Designing a minibinder against GemA

The target is the GemA protein from Pseudomonadota, possibly a single domain of it.

Target sequence: MPSKSSDQRARLIQLIHIAANELGMDDDSYRQMLANIPQLEGARSVAKLPIPKLKLVLETLKAKGFKVVPKTAKPQRKLADDPQSKLIRHLWLSLHTADKVRDPSEQALAKYVARLTKVDQLQWLNGKQAATVIESLKDWLER

Starting binder sequence: GEEEEEEALKLFKQNFNYYNKRYIKRLEAREEGEEEEGLAFTEAELAFFKYMYENYWDYFLELNQ

Computed backbone of the complex, before any changes:
């Protein structure tokens, strides 16, 4: 069973890389940022840093403008928030992790859904259409 | 309904664990072997992590404190 600190570490590392990506940092800029933090003592990556140093890197990225709450957060929703839409998206990602779908993007999912239902947007599916898509994806995943 | 919400959360956690484990493993391997390799997400990792940031950012809020 993973410990709380192991889970916290993984989430911090993930958030740090999300932040660097959202700030548009290339690899050189990211490495330079790490080099400029004296407490990292020359570390070139966050992968082996203890949690206190990971938090320091995150605070540095926040000082550069990263917002943990994205500007696109609620109520400015981009995607349907209902349970069936969430389930459809997660089943699509599961198909990708099972190597049955090569393109995990929203666009590829929308094309599949449109072929099945003639509805171009996930948020326009009615409950029966969404249930049909869910069952189709589940059947695919089990093949 | 509520049943579908719970099922979606279960699948979310499964997908998160899959991508996170592979991401961390790949990051560690890059640190040991190649100086030129850095932050590059695969296309699949980028799609999943951007989706997480935009739709599940509350998952990360406890880290902000």
């Amino acid at each position: 069973m993973p410990s709380k600190s192991s889970d916290q570490r993984a989430r911090l590392i993930q958030l740090i890389h999300i932040a660097a990506n959202e700030l548009g940092m290339d690899d050189d800029s990211y490495r330079q940022m790490l080099a400029n933090i004296p407490q990292l003592e020359g570390a070139r990556s966050v992968a082996k840093l203890p949690i206190p140093k990971l938090k320091l890197v995150l605070e540095t990225l926040k000082a550069k403008g990263f917002k943990v709450v994205p500007k696109t957060a609620k109520p400015q929703r981009k995607l349907a928030d209902d349970p069936q839409s969430k389930l459809i998206r997660h089943l699509w990602l599961s198909l990708h992790t099972a190597d049955k779908v090569r393109d995990p993007s929203e666009q590829a999912l929308a094309k599949y859904v449109a072929r099945l239902t003639k509805v171009d947007q996930l948020q326009w599916l009615n409950g029966k259409q969404a249930a049909t898509v869910i069952e189709s994806l589940k059947d695919w995943l089990e093949r | 309904g509520e049943e579908e919400e719970e099922e979606a959360l279960k699948l979310f956690k499964q997908n998160f664990n899959y991508y996170n484990k592979r991401y961390i493993k790949r990051l560690e391997a890059r640190e040991e072997g190649e100086e030129e390799e850095g932050l590059a997400f695969t296309e699949a990792e980028l799609a999943f992590f951007k989706y997480m940031y935009e739709n599940y950012w509350d998952y990360f809020l406890e880290l902000n404190q």

Nothing here was measured: every structure and every effect on binding is a model's prediction.

Is the binder's triple mutation K13E/N20S/L39F positive, negative or null for affinity?

Result: Positive, the model predicts, and this candidate becomes the parent sequence. In the binder's loop, L39 lay against target Y30 and made a backbone hydrogen bond to D27. F39 loses that bond but spreads across target H17, A20, N21, M25 and Y30. Binder S20 gains a hydrogen bond to target Q14, while position 13 stays clear of the target. The broad ring and the new bond may both help, but their shares cannot be separated.

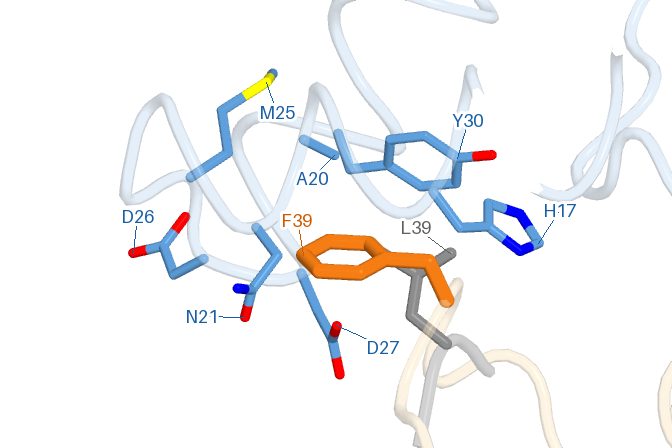
L39F beside target H17, A20, N21, M25 and Y30, with the old side chain gray, the new one orange and target residues blue. Throughout, dashed lines are the polar contacts of just the one model drawn; the text follows the consensus of the predictions, so the two can differ.

If the Y53M variant were made, would it lose grip on the target?

Result: Yes, its predicted grip loosens, so the parent sequence stays. On the binder's second helix, Y53 touches target I18, E22, F66, V68 and P70 and hydrogen-bonds to the K67 backbone. Methionine keeps only I18, probably because a slender chain with no hydroxyl can neither fill this site nor supply the bond.

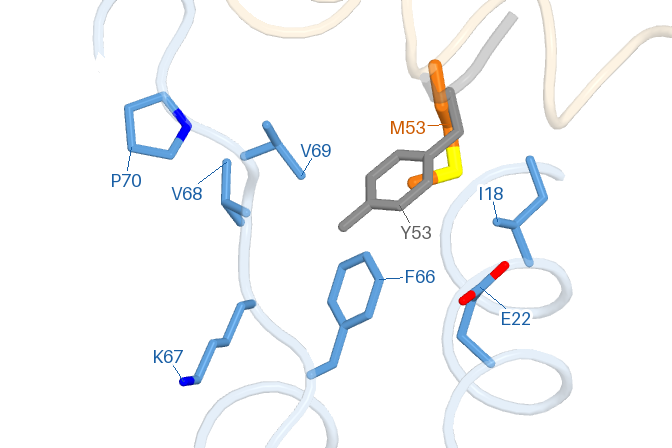
Y53M among target I18, E22, F66, K67 and P70.

True or false: N15L makes the binder weaker.

Result: True, it is predicted to be far weaker, and is dropped. On the binder's first helix, N15 rests against target L93 and hydrogen-bonds to S94 and the H90 backbone. Leucine is similar in size but cannot make those bonds, which may be why the model finds no reliable way to place this candidate.

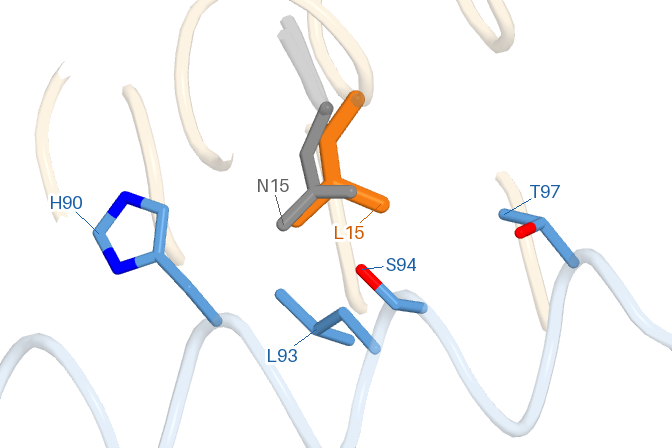
N15L near target H90, L93 and S94.

Is Y23L bad news for binding?

Result: Yes, modelled binding suffers, and Y23 stays. This first-helix tyrosine lies against target Q14 and H17 and hydrogen-bonds to the histidine. Leucine reaches only Q14, and nearby binder Y19 slips off target L93. Those losses plausibly explain the cost in this parent sequence.

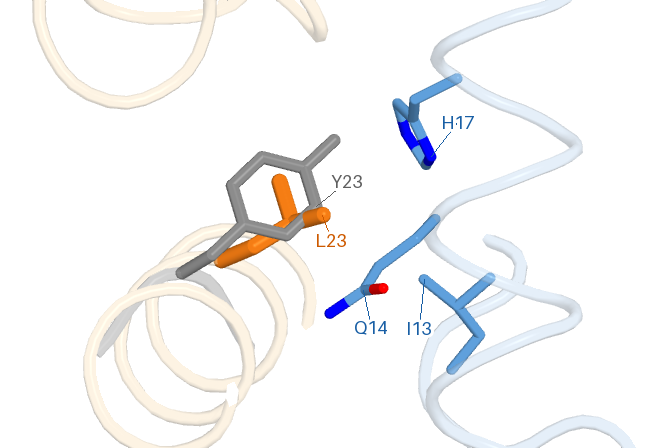
Y23L beside target I13, Q14 and H17.

How would you rate A44S/L61E/L63F/N64I: positive, negative or null?

Result: Strongly negative by prediction, and the set is discarded. All four sit on the binder's second helix. In the parent sequence, A44 touches target P104, L61 grazes V68 and V69, L63 nestles against R11 and L12, and N64 hydrogen-bonds to K62. Isoleucine cannot make that side-chain bond and phenylalanine may crowd its site, but with no dependable bound structure the cause stays open.

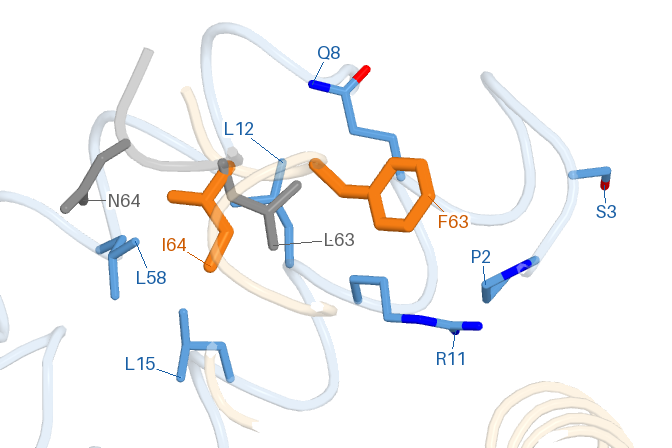
L63F and N64I near target R11, L12, L15 and L58.

Would a binder carrying F12S/N15Y/F60M/L63H lose its hold?

Result: Yes, its computed hold loosens sharply, and the parent sequence stands. The candidate cannot be docked with confidence. It gives up the ring of F12 on target H90, that of F60 on target R11, L15 and I18, and the leucine against target R11 and L12. It also replaces N15, whose mutation was costly alone, though any of the four could contribute.

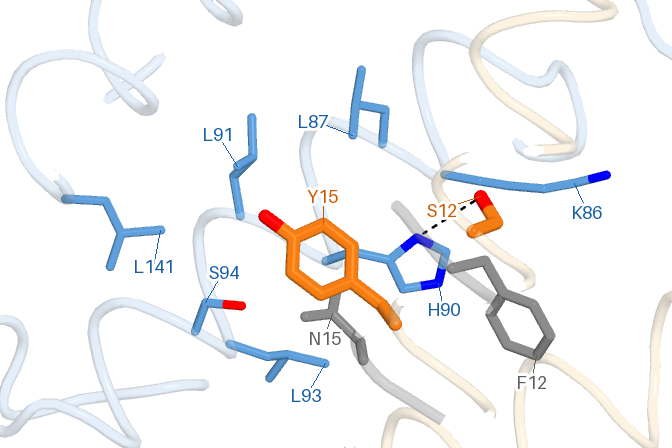
N15Y and F12S around target L87, H90, L93 and S94.

True or false: E5I weakens binding.

Result: False, predicted binding strengthens, and I5 enters the parent sequence. Near the start of the binder's first helix, E5 touched only target P83. Isoleucine adds L79 and A80, a nonpolar patch that seems to suit a branched hydrocarbon in this setting.

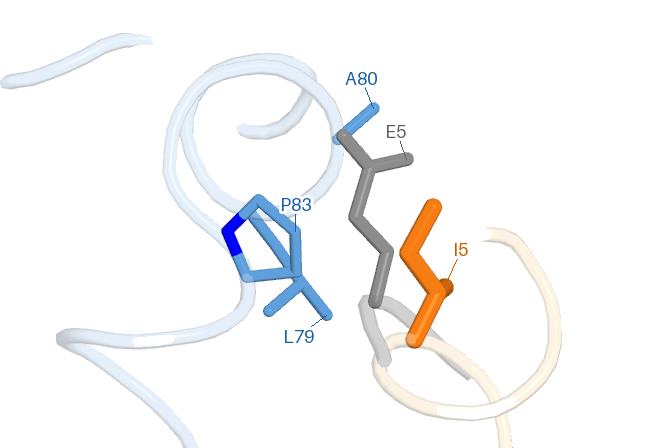
E5I against target L79, A80 and P83.

Does F16Y spell trouble?

Result: No, binding is expected to rise, and Y16 is carried forward. F16, on the binder's first helix, only brushed target Q14. Tyrosine settles against it and hydrogen-bonds to both Q14 and target D7. The two side chains differ by just a hydroxyl, so giving these polar neighbours a partner is the likely benefit.

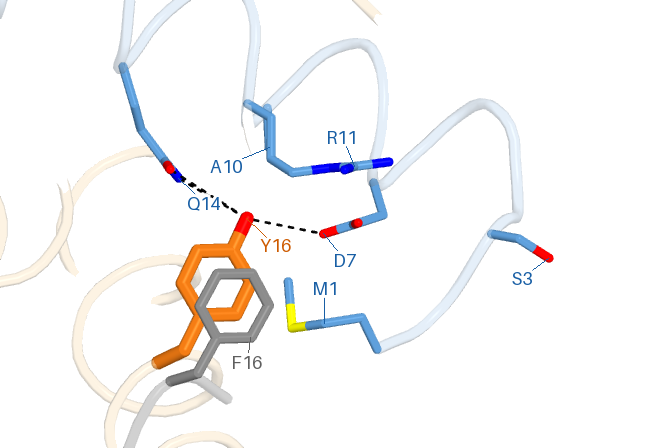
F16Y near target D7, A10, R11 and Q14.

Is Y19L/F39E/Y59V/F60R positive, negative or null for affinity?

Result: Heavily negative in the model, so nothing is kept. Four aromatic binder residues go at once, including Y19, which hydrogen-bonds to target H96 and lies along L93 and T97. Glutamate brings charge to the patch F39 covered, and arginine at 60 would face the target's own positive R11. These are only possible causes, since no trustworthy complex emerges.

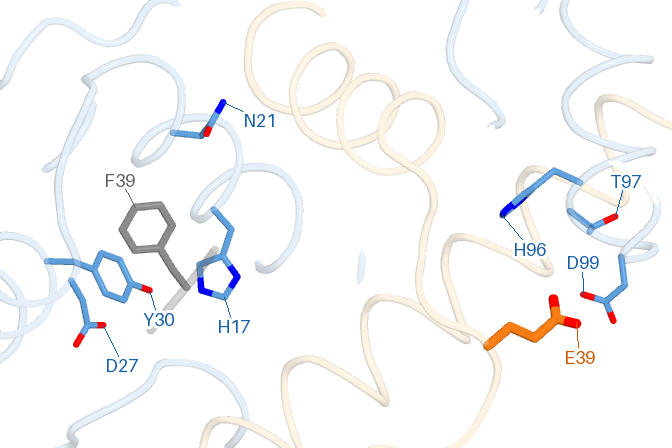
F39E laid onto the parent sequence's pose, near target H17, N21, D27 and Y30.

If I5E/Y16F/F39A/L63V were made, would the grip slacken?

Result: Yes, the predicted grip slackens greatly, and the parent sequence is retained. The candidate undoes the two preceding gains, trims the loop's ring to a methyl group and shortens L63, which touches target Q8, R11 and L12. The combined loss of packing and hydrogen bonds may be why its binding position is unresolved.

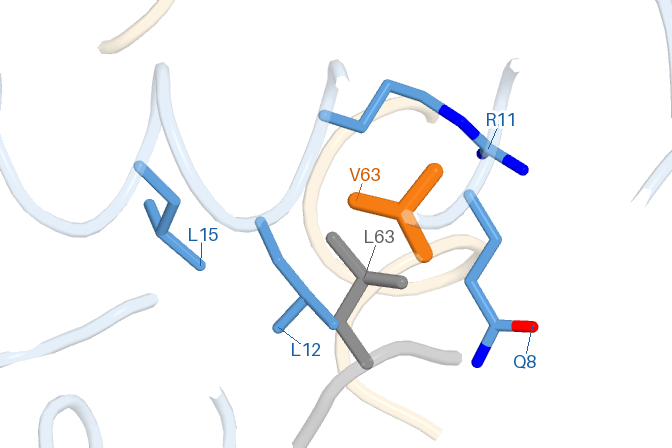
L63V laid onto the parent sequence's pose, beside target Q8, R11, L12 and L15.

True or false: F12M/Y18K/I24Q/Y51F gives a weaker binder.

Result: True, the model finds it weaker, and it is set aside. Binder M12 and K18 still touch target H90 and T97, respectively, as the rings did. However, binder Q24 loses isoleucine's contact with target I13, and F51, though it gains target L93, lacks tyrosine's hydrogen bond to H90. Either loss could matter, and neither is isolated.

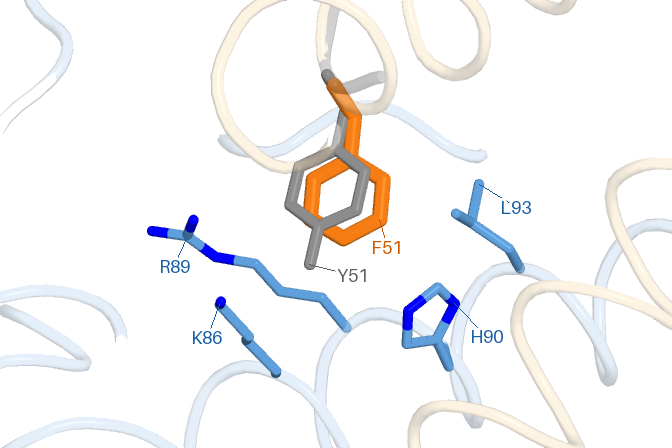
Y51F beside target R89, H90 and L93.

Is E7W bad news?

Result: Yes, computed binding suffers badly, and E7 remains. This first-helix glutamate leans on target L87 and forms a salt bridge with K138. Tryptophan removes the charge and adds considerable bulk, and the model can no longer settle on a bound arrangement. Lost polar pairing, crowding or both could be responsible.

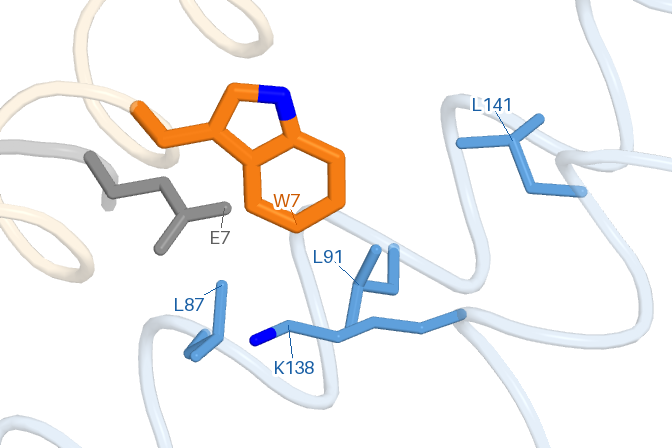
E7W among target L87, L91, K138 and L141.

Where does Y23F/K50S/Y56N/Y59F fall: positive, negative or null?

Result: Very negative, by prediction, and it is not adopted. Binder F23 keeps its packing but loses the hydrogen bond to target H17. S50 forfeits the salt bridge to target E22, and N56 leaves target L79 and H90, which tyrosine had reached. F59 retains its backbone bond to target R11. The scattered losses probably add up.

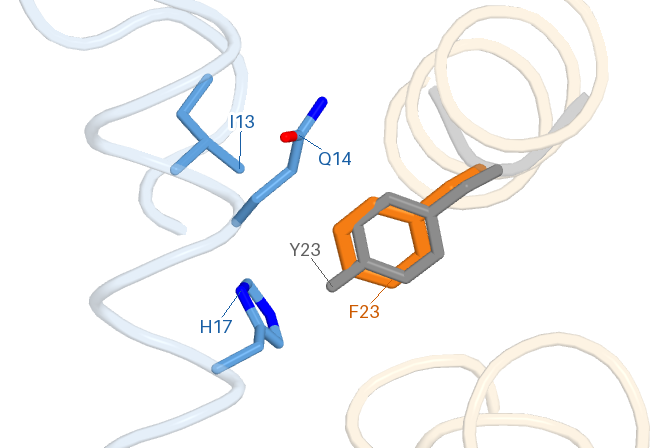
Y23F near target I13, Q14 and H17.

Would the A44I variant lose grip?

Result: No, its modelled grip stays about the same, and the parent sequence is unchanged. Binder A44 skims target H96 and P104, while isoleucine sits more firmly on P104. Extra packing at this spot apparently buys little.

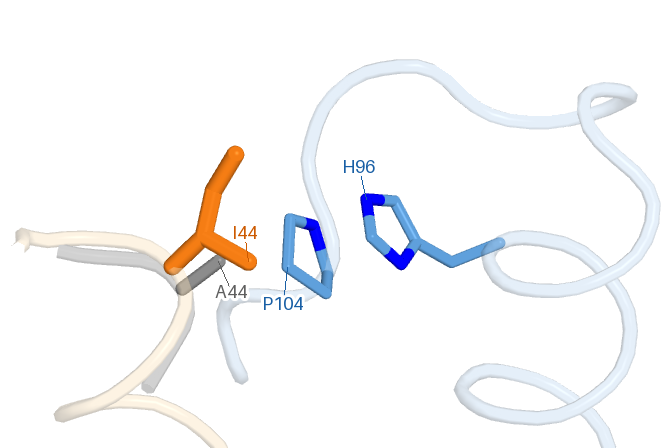
A44I beside target H96 and P104.

True or false: E7Q weakens the binder.

Result: False, predicted binding barely shifts, and glutamate stays. Glutamine keeps the contact with target L87 and replaces the salt bridge to K138 with a hydrogen bond. Taken with E7W, this suggests that a polar side chain of the right size matters more than the charge.

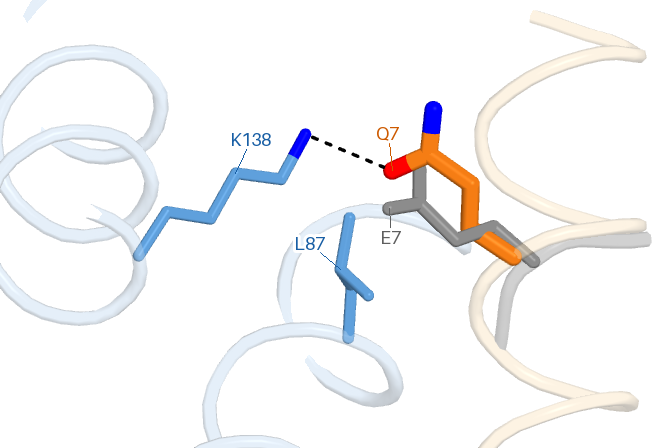
E7Q with target L87 and K138.

Is E4L/I5E/Y23L/E37D bad news for binding?

Result: No, predicted binding rises, and this becomes the parent sequence. The contacts do not explain why. Binder L4, like the glutamate before it, hardly meets target P83, Q84 and L87, and loop residue D37 only grazes target R31. Binder E5 surrenders target L79 and A80, and L23 again loses H17. Elsewhere, binder L63 gains target L15, and F39 trades target H17 and N21 for D27. Since Y23L hurt alone and I5E reverses a gain, a mutation's effect may depend on its company.

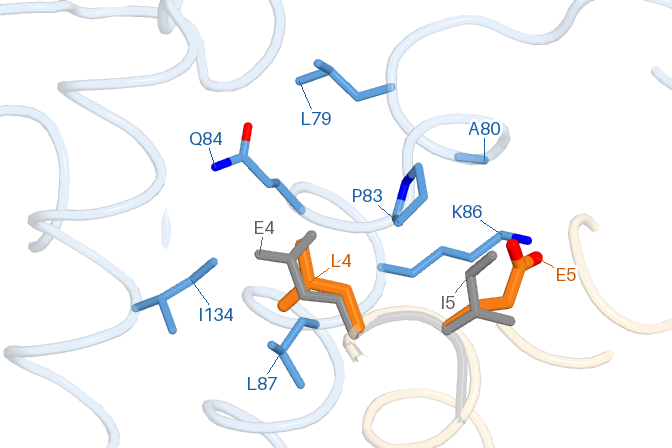
I5E and E4L near target L79, A80, P83, Q84 and L87.

That candidate is the best overall, predicted to bind far better than the start through a confidently modelled interface. It carries E4L/K13E/F16Y/N20S/Y23L/E37D/L39F, with position 5 back at glutamate.

Final binder sequence: GEELEEEALKLFEQNYNYYSKRLIKRLEAREEGEEEDGFAFTEAELAFFKYMYENYWDYFLELNQ

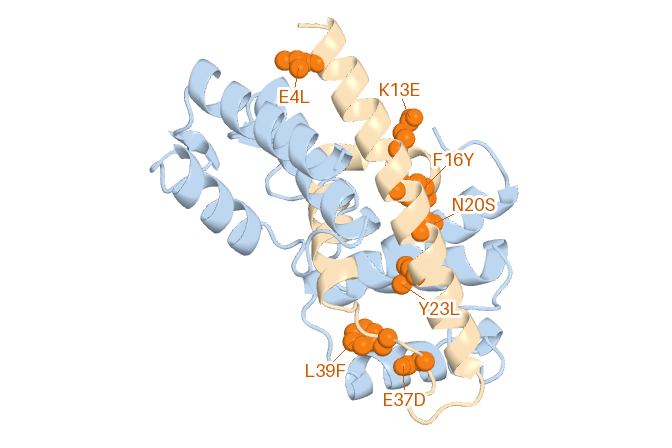
The final complex, with the target pale blue, the binder pale orange and side chains that differ from the start as orange spheres.

So what does GemA want from a binder? The predictions favor side chains that both fit closely and hydrogen-bond. Single mutations make the clearest case for asparagine at binder position 15, facing target H90 and S94, tyrosine at 16, facing target D7 and Q14, and tyrosine at 53, spanning target I18 and the stretch from F66 to P70. Position 7 suits glutamate or glutamine, reaching target K138.

With less certainty, because they changed only in groups, the predictions favor binder S20 at target Q14, F39 over target M25 and Y30, F60 and L63 along target R11 and L15, and Y19, Y51 and Y56 around target H90 and H96. Binder positions 5 and 23 appear to depend on context, and a larger side chain at 44 adds little. The predictions argue against leucine at 15, tryptophan at 7, methionine at 53, and stripping several rings or polar partners from the interface at once.